The target is a PapB/FocB family fimbrial expression transcriptional regulator from Escherichia coli.

Target sequence: MNIEQGALLCGKVDQELFYILLEISPIHSEKVMLAMRDYLVHGHSRRDVCNRYGLNNGYFSVSISRLIRINQLIIAALPYYPDSIKIFGGEGKYTRTILNKNWV

Starting nanobody, numbered sequentially along the chain: EVQLVESGGGLVQAGGSLGLSCSASGLTVEFYVAGWYRQAPGKQREFVARIRIVGTTNYADTVKGRFTISRDNAKNTVYLQMNSLKPEDTAVYYCSSGRFGGGTYWGQGTLVTVSS

Here is the predicted structure of the unmutated complex.
């Protein structure tokens, strides 16, 4: 797997993606979850979030790596879903916008 | 310490409505799967509604279309709006919050009584 594939960059992670990754993850620490949100979604620096929540930098890095691994696995799984699911947002049905006459 | 405190229970006539609240402290509800369960006297606790971290919701078949779960992350509170109430909805309602692999926190419950 390309190391760049599935990367999670400071301030560049969509909030909904962050919530999906968090829900899958085994991360339990309240301060780590807050720090990861502030770092990945809101773009606060690693130094700032670790200082804000009193986190060891190595422990924070391990936590981020856990989310990166989950994201990499999600990407690796994509070829095993039907194209209709990818288009329909996971249930195989069109939204009202997708059912527009330009779709087919 | 994590605390979940339900409120809003009471006596209501069949066909009426009631809103429940679950105030959380010691956890940030934004990061938890939250839910409502209920237990009638002499019965097992049963699932009512769930709201996932990403915001999607699930309902027991017996309450679909009548009950709505929501949350307000700024107030750290989870809600259950109950409409078209029936006598069989009579139960103690429990708020829950949990994460995969982290166990489940429970409130002490609030009683809802629906009279005919």
């Amino acid at each position: 797997m390309n190391i760049e594939q599935g990367a999670l960059l400071c301030g560049k992670v969509d909030q909904e993606l962050f919530y999906i990754l968090l829900e899958i993850s085994p991360i339990h620490s309240e301060k780590v979850m807050l720090a990861m949100r502030d770092y990945l979604v809101h773009g606060h620096s690693r130094r700032d979030v670790c200082n804000r929540y009193g986190l060891n930098n190595g422990y924070f890095s391990v936590s981020i790596s856990r989310l990166i691994r989950i994201n990499q696995l999600i990407i690796a799984a994509l070829p095993y879903y039907p194209d209709s699911i990818k288009i329909f947002g996971g249930e195989g049905k069109y939204t009202r916008t997708i059912l527009n006459k330009n779709w087919v | 310490e994590v605390q979940l405190v339900e409120s809003g229970g009471g006596l209501v006539q069949a066909g009426g409505s009631l809103g429940l609240s679950c105030s959380a402290s010691g956890l940030t509800v934004e990061f938890y799967v939250a839910g409502w369960y209920r237990q009638a006297p002499g019965k097992q606790r049963e699932f009512v509604a769930r709201i996932r971290i990403v915001g999607t919701t699930n309902y027991a078949d017996t309450v679909k279309g009548r009950f709505t779960i929501s949350r307000d992350n700024a107030k750290n509170t989870v809600y259950l709006q109950m409409n078209s109430l029936k006598p069989e909805d009579t139960a103690v309602y429990y708020c829950s919050s949990g994460r995969f692999g982290g166990g489940t926190y429970w409130g002490q419950g609030t009683l809802v009584t629906v009279s005919s």

None of these binders has been made or tested; all structures and binding effects are computed predictions.

## Positions 31 and 33

What happens when the binder's Phe31 changes to Gly and Val33 to Phe, both in CDR1? Predicted binding is greatly reduced from the starting design, which remains the incumbent. Phe31 normally rests against the target's Leu22, Met33, Leu34 and Arg37, and Val33 against its Glu23. The new design has no reliable pose. Removing one ring may leave a hollow while adding another crowds the interface.

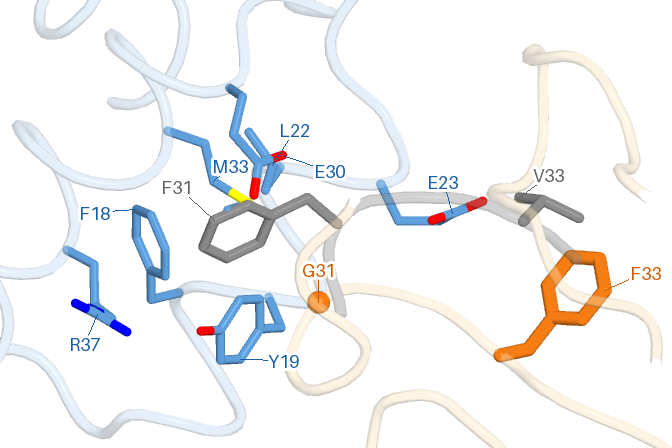
Phe31 to Gly and Val33 to Phe near the target's Leu22, Glu23, Met33 and Arg37, with old side chains gray, new ones orange and target residues blue. Only one of the repeated predictions is pictured each time, with dashes for its possible hydrogen bonds; the description keeps to bonds found in a majority of the models.

## Positions 27 and 102

How does the binder fare with Leu27 to Ser in CDR1 and Gly102 to Lys in CDR3? It comes out far behind in the prediction. The original residues only graze the target, at Glu30 and His28 respectively, yet the model can no longer place the binder with confidence. Such light contacts do not explain the loss; these residues may help shape their loops.

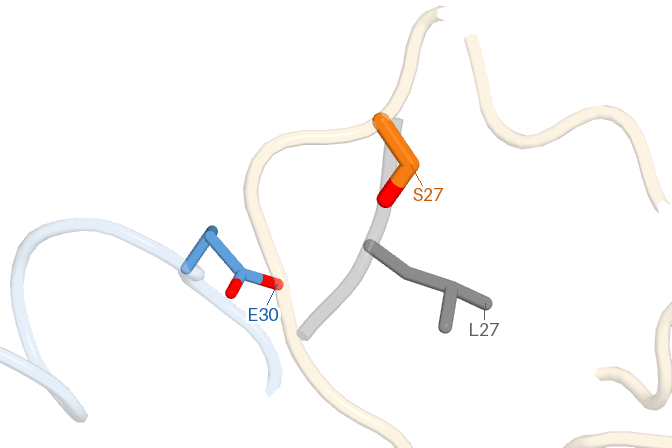
Leu27 to Ser, overlaid on the earlier pose beside the target's Glu30.

## Positions 30 and 53

What about the binder's Glu30 to Ile in CDR1, with Ile53 to Asn in CDR2? The pair is much inferior by the score, and its pose is uncertain. In the incumbent, binder Glu30 hydrogen-bonds to the target's Tyr19 and forms a salt bridge with its Arg37, neither of which an isoleucine side chain can do. Ile53 lies against target Tyr19 and Glu23, where asparagine would offer less hydrophobic surface. Either change could be responsible.

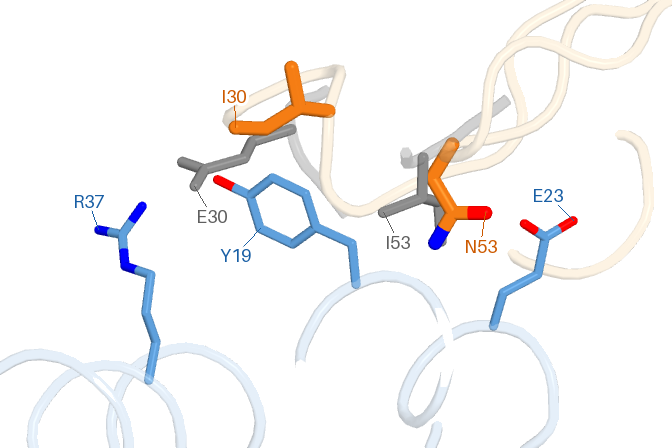
Glu30 to Ile and Ile53 to Asn, with the target's Tyr19, Glu23 and Arg37.

## Positions 99 and 102

What do Arg99 to Met and Gly102 to Glu do in the binder's CDR3? They sharply reduce predicted binding and leave no dependable pose. Arg99 hydrogen-bonds to the backbone of the target's Leu22, Ser25 and Ile27, and a methionine side chain has no donors to offer. That is a plausible cause, but the glutamate introduced near target His28 may also contribute.

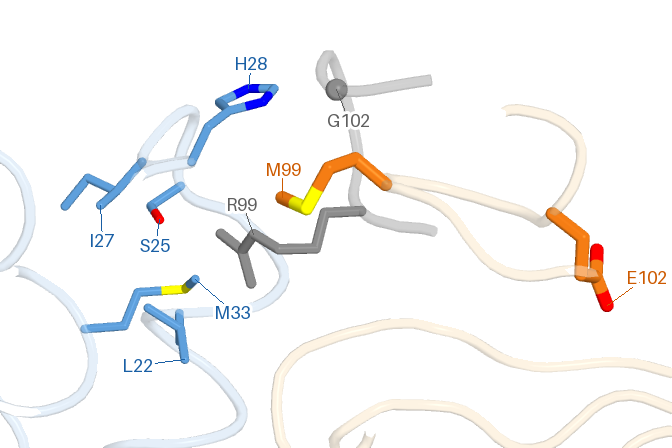
Arg99 to Met and Gly102 to Glu, with the target's Leu22, Ser25, Ile27, His28 and Met33.

## Positions 31 and 102

Does changing the binder's Phe31 to Leu and Gly102 to Ala make a difference? Predicted binding is essentially unchanged, so neither is kept. Leu31 retains the target's Met33 and Leu34, gives up Leu22 and Arg37, and picks up target Glu30. Ala102 now sits against target His28. A smaller hydrophobic residue seems workable at 31, although the alanine could be offsetting a loss.

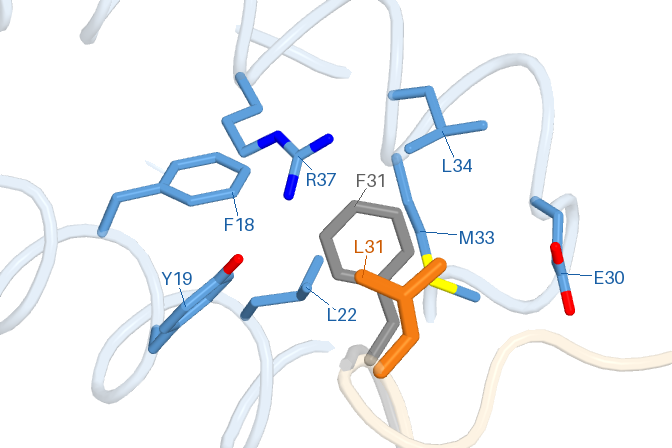
Phe31 to Leu among the target's Leu22, Glu30, Met33, Leu34 and Arg37.

## Position 54

What is the effect of Val54 to Ile in the binder's CDR2? The design comes out level in the prediction, and valine stays. Val54 touches the target's Glu16, Tyr19 and Ile20, while isoleucine keeps only the latter two. Both are branched and hydrophobic, and this stretch of target helix apparently accommodates the extra carbon without rewarding it.

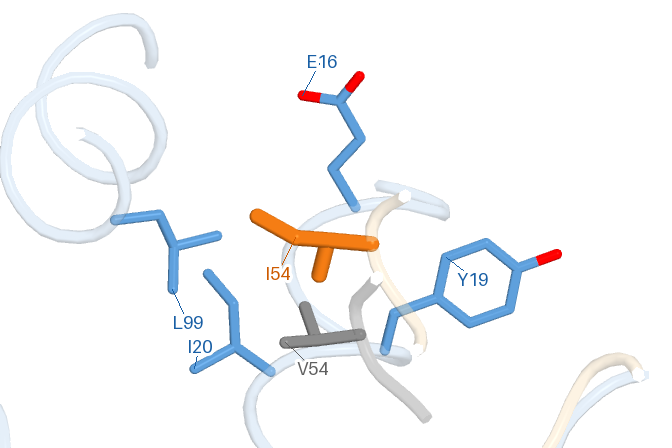
Val54 to Ile beside the target's Glu16, Tyr19 and Ile20.

## Positions 99 and 101

How do Arg99 to Lys and Gly101 to Arg compare with the incumbent's CDR3? They are about equal by the score and are not adopted. Lys99 keeps the hydrogen bond to the target's Ile27 backbone and lies along His28 and Met33, while Arg101 finds no lasting partner. The binder also gains a backbone hydrogen bond from Val54 to target Glu23, which Val33 no longer touches. Lysine probably preserves enough of arginine's role as a charged donor.

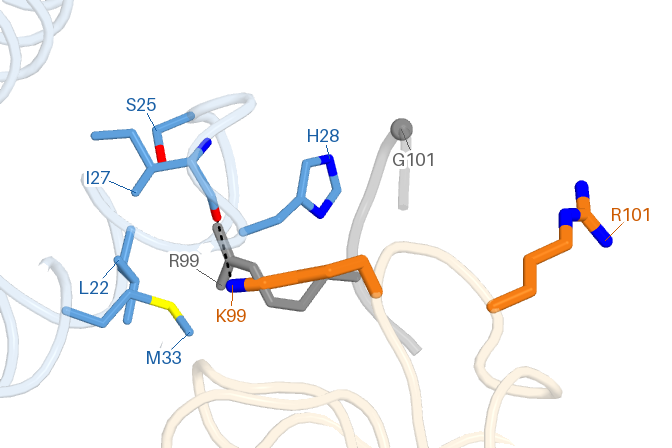
Arg99 to Lys and Gly101 to Arg, with the target's Leu22, Ser25, Ile27, His28 and Met33.

## Positions 27 and 102 again

What if the binder's Leu27 goes to Lys and Gly102 to Glu? Predicted binding is reduced, and the pose becomes unreliable. The slight original contacts with the target's Glu30 and His28 again offer little explanation. Every design so far with a charge at 102 has lost its pose, but each carries a second substitution, so the charge is only a suspect.

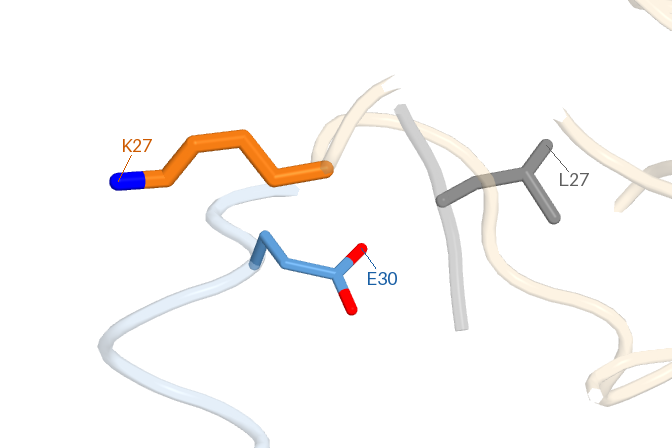
Leu27 to Lys, placed on the earlier pose next to the target's Glu30.

## Positions 31 and 100

Where does Phe31 to Tyr, paired with Phe100 to Trp in CDR3, leave the binder? It falls behind in the prediction, with no trustworthy pose. Tyrosine would bring a hydroxyl into the largely hydrophobic patch around the target's Leu22, Met33 and Leu34. Tryptophan adds bulk where Phe100 only skims the target between Glu23 and His28. Either might disturb the fit.

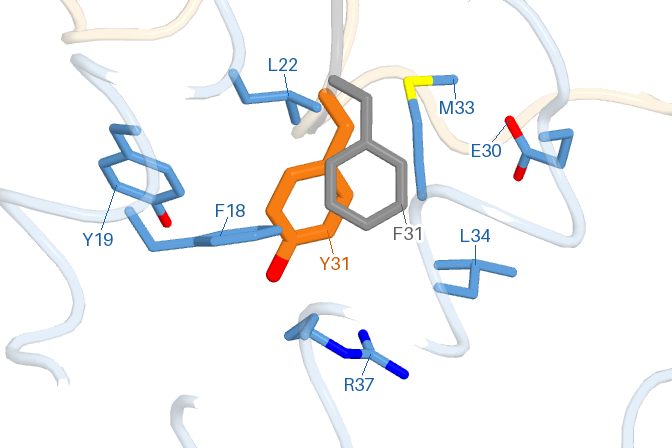
Phe31 to Tyr, with the target's Leu22, Met33, Leu34 and Arg37.

## Position 33

What does the binder's Val33 to Tyr do by itself? Predicted binding barely moves, and the incumbent stands. Tyrosine gives up valine's contact with target Glu23 and makes no consistent replacement. Binder Tyr32 gains packing against target Glu30, while Ile53 and Arg99 shed some contacts. A ring is evidently tolerated at 33, which hints that losing Phe31 was the larger problem in the first design.

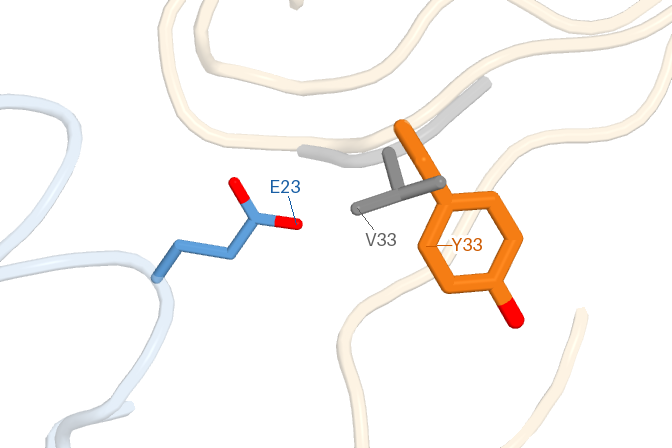
Val33 to Tyr near the target's Glu23.

## Positions 53 and 100

What comes of the binder's Ile53 to Leu together with Phe100 to Ile? Predicted binding is greatly improved, and this design becomes the incumbent. Leu53 still lies against the target's Tyr19 and Glu23 and now reaches Leu22, though the backbone hydrogen bond to Glu23 is gone. Ile100 has no persistent target contact. Leucine branches farther from the backbone and may fit this helix better, but removing the Phe100 ring could matter too.

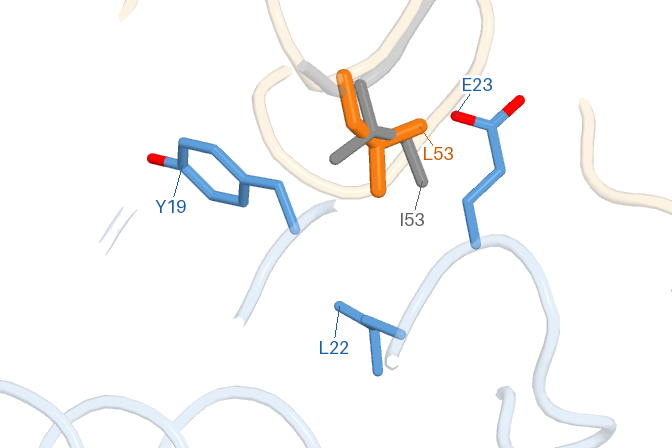
Ile53 to Leu against the target's Tyr19, Leu22 and Glu23.

## Positions 30 and 31

How does this incumbent respond to Glu30 to Tyr and Phe31 to Met? The result is far inferior by the score, and no convincing pose emerges. Tyrosine cannot form binder Glu30's salt bridge with target Arg37. Flexible methionine replaces a ring that now spans the target's Tyr19, Leu22, Met33, Leu34 and Arg37. Both designs lacking the binder's Glu30 have fared badly, though neither isolates it.

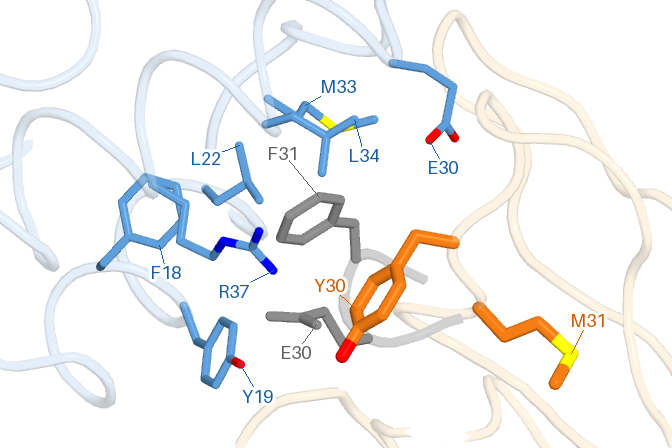
Glu30 to Tyr and Phe31 to Met, overlaid on the earlier pose with the target's Tyr19, Leu22, Met33, Leu34 and Arg37.

## Position 54 again

What happens with Val54 to Pro in the binder? Predicted binding drops steeply. Proline touches the target's Tyr19, just as valine does in the incumbent, but its neighbors suffer. Binder Arg52 loses its salt bridge to target Glu23, and Leu53 comes away from Leu22 and Glu23, while Ile100 gains a contact with Glu23. Proline's constrained backbone probably reshapes CDR2.

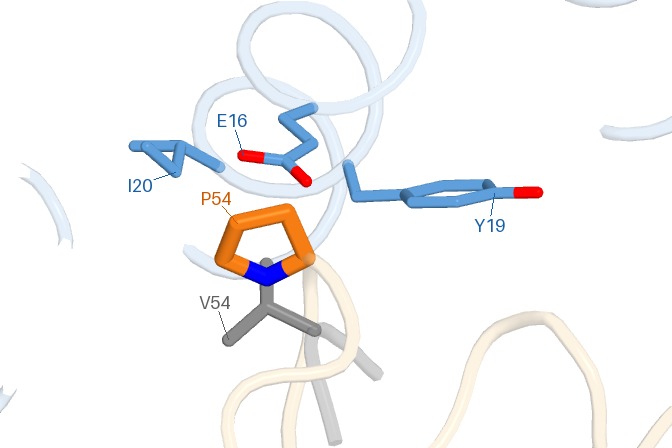
Val54 to Pro, with the target's Glu16, Tyr19 and Ile20.

## Position 53

How does the binder's Leu53 to Phe compare? It finishes far behind in the prediction. The ring meets the same target residues, Tyr19, Leu22 and Glu23, but binder Phe31 loses contact with target Arg37, and Arg99 stops packing against Leu22. The larger side chain may fit only by pushing other parts of the binder out of place.

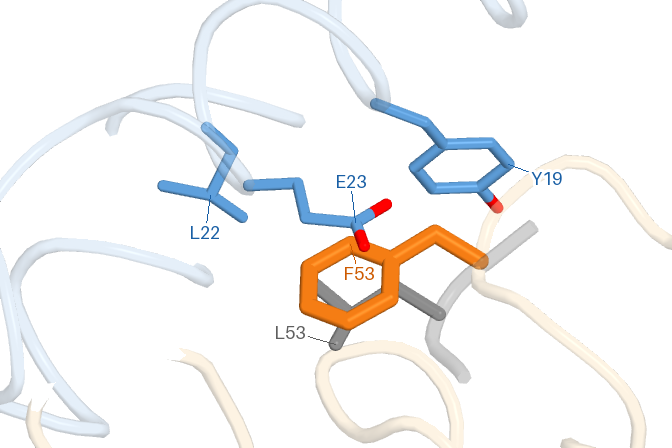
Leu53 to Phe against the target's Tyr19, Leu22 and Glu23.

## Position 32

What does Tyr32 to Trp do in the binder's CDR1? Predicted binding is improved, and the substitution joins Leu53 and Ile100 in a new incumbent. Like tyrosine, tryptophan hydrogen-bonds to the target's Glu30, but it rests against His28 instead of Met33. A broader ring that still carries a donor likely suits this spot. The gain comes even though binder Glu30 loses its hydrogen bond to target Tyr19.

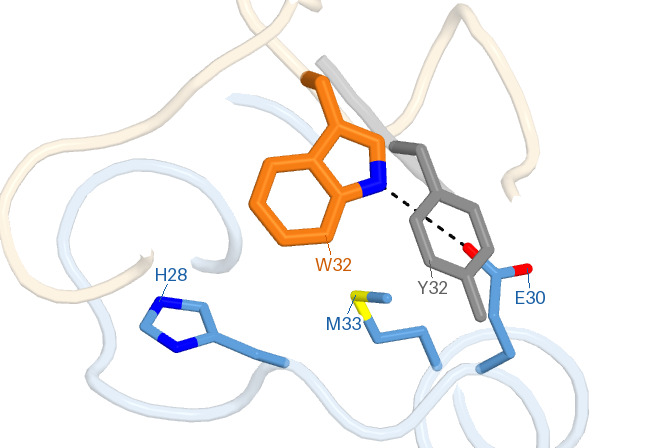
Tyr32 to Trp, with the target's His28, Glu30 and Met33.

## Positions 26 and 99

What follows from Gly26 to Ala in CDR1 and Arg99 to Phe in CDR3? The design is markedly inferior by the score. Ala26 merely brushes target Glu30, as glycine does. Phe99 leans on target His28 but makes none of arginine's hydrogen bonds to the backbone of Leu22, Ser25 and Ile27. The pose shifts, and binder Glu30 regains its bond to target Tyr19. Losing the donor at 99 is the likelier cause, consistent with the methionine and lysine designs.

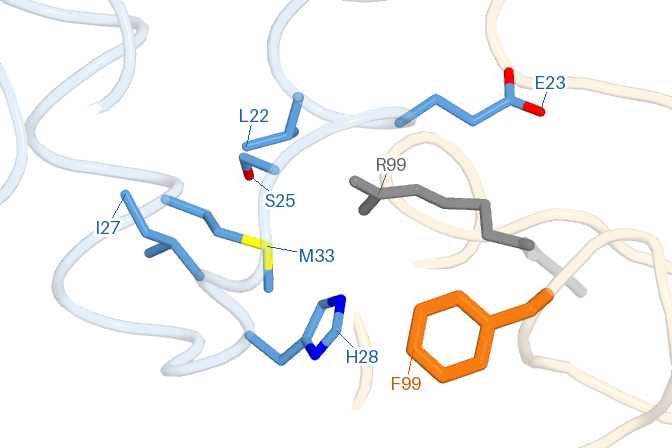
Arg99 to Phe, with the target's Leu22, Ser25, Ile27 and His28.

## Positions 32 and 52

What if the binder's Trp32 returns to Tyr while Arg52 in CDR2 changes to Ser? Predicted binding is much reduced. Tyr32 keeps the hydrogen bond to target Glu30 but loses His28, and short, neutral Ser52 hardly reaches target Glu23, arginine's salt-bridge partner. Binder Glu30 again bonds to target Tyr19. The reversal undoes an earlier gain, and the size of the drop suggests that the missing salt bridge adds to the cost.

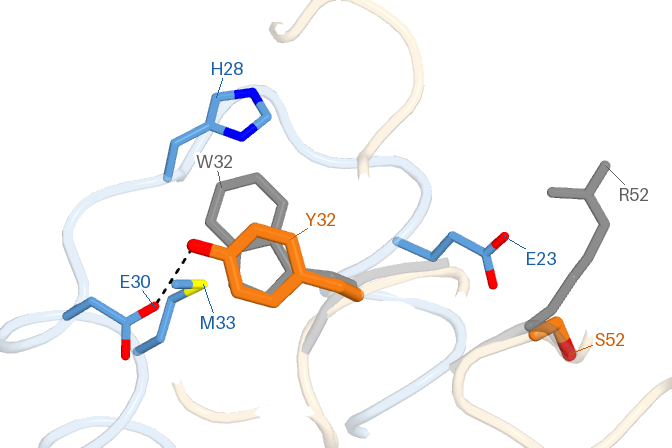
Trp32 to Tyr and Arg52 to Ser, with the old binder overlaid on the new pose near the target's Glu23, His28, Glu30 and Met33.

## Position 54 alongside Trp32

How does Val54 to Pro fare now that the binder carries Trp32? It lands far behind in the prediction, and the incumbent holds. Valine here touches the target's Glu16 and Ile20; with proline, the model settles on no credible pose. A large loss in both backgrounds supports the idea that proline distorts this loop.

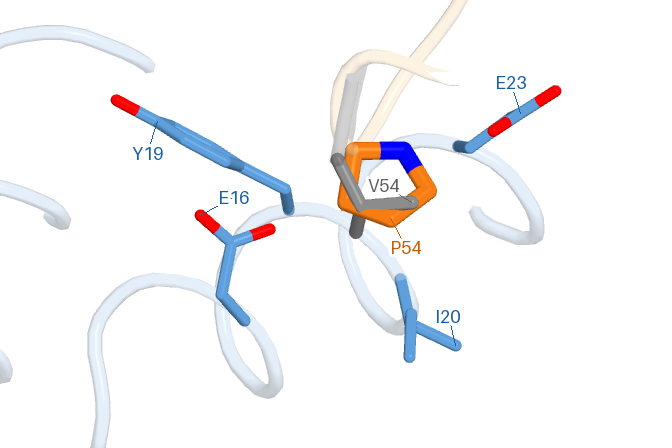
Val54 to Pro near the target's Glu16, Tyr19, Ile20 and Glu23.

## What the target wants

The best design overall carries Tyr32 to Trp, Ile53 to Leu and Phe100 to Ile. It is far superior to the start by the score, and its interface is predicted with confidence.

Final sequence: EVQLVESGGGLVQAGGSLGLSCSASGLTVEFWVAGWYRQAPGKQREFVARIRLVGTTNYADTVKGRFTISRDNAKNTVYLQMNSLKPEDTAVYYCSSGRIGGGTYWGQGTLVTVSS

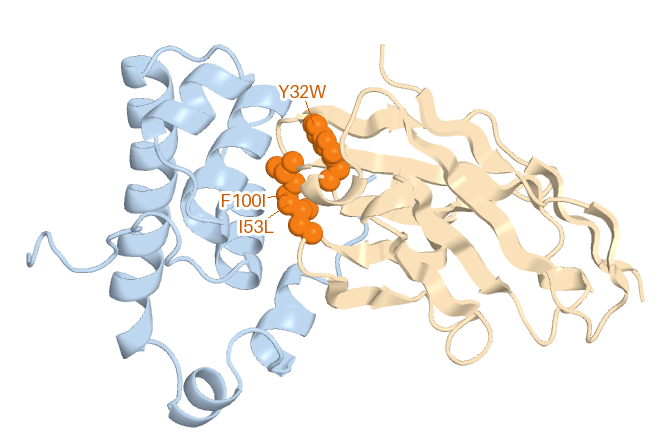
The final complex, with the target pale blue, the binder pale orange and side chains that differ from the start as orange spheres.

The predictions favor a hydrophobic center with polar anchors around it. Binder Phe31 covers the target's Tyr19, Leu22, Met33, Leu34 and Arg37, and leucine also appears workable there. Leu53, favored in combination with Ile100, lies along target Tyr19, Leu22 and Glu23. Position 54 takes valine or isoleucine, while 32 prefers tryptophan, which both contacts target His28 and donates a hydrogen bond to target Glu30.

The anchors worth preserving are the binder's Glu30 opposite target Arg37, Arg52 opposite target Glu23, and arginine or lysine at 99 facing the target backbone around Ile27. Binder Thr28 also bonds to target Glu30, and Arg50 touches target Trp103, though neither was varied.

The clearest things to avoid are proline at 54 and phenylalanine at 53. On the weaker evidence of paired substitutions, the predictions also disfavor removing those anchors, putting glycine, tyrosine or methionine at 31, making 27 polar, and adding a charge at 102.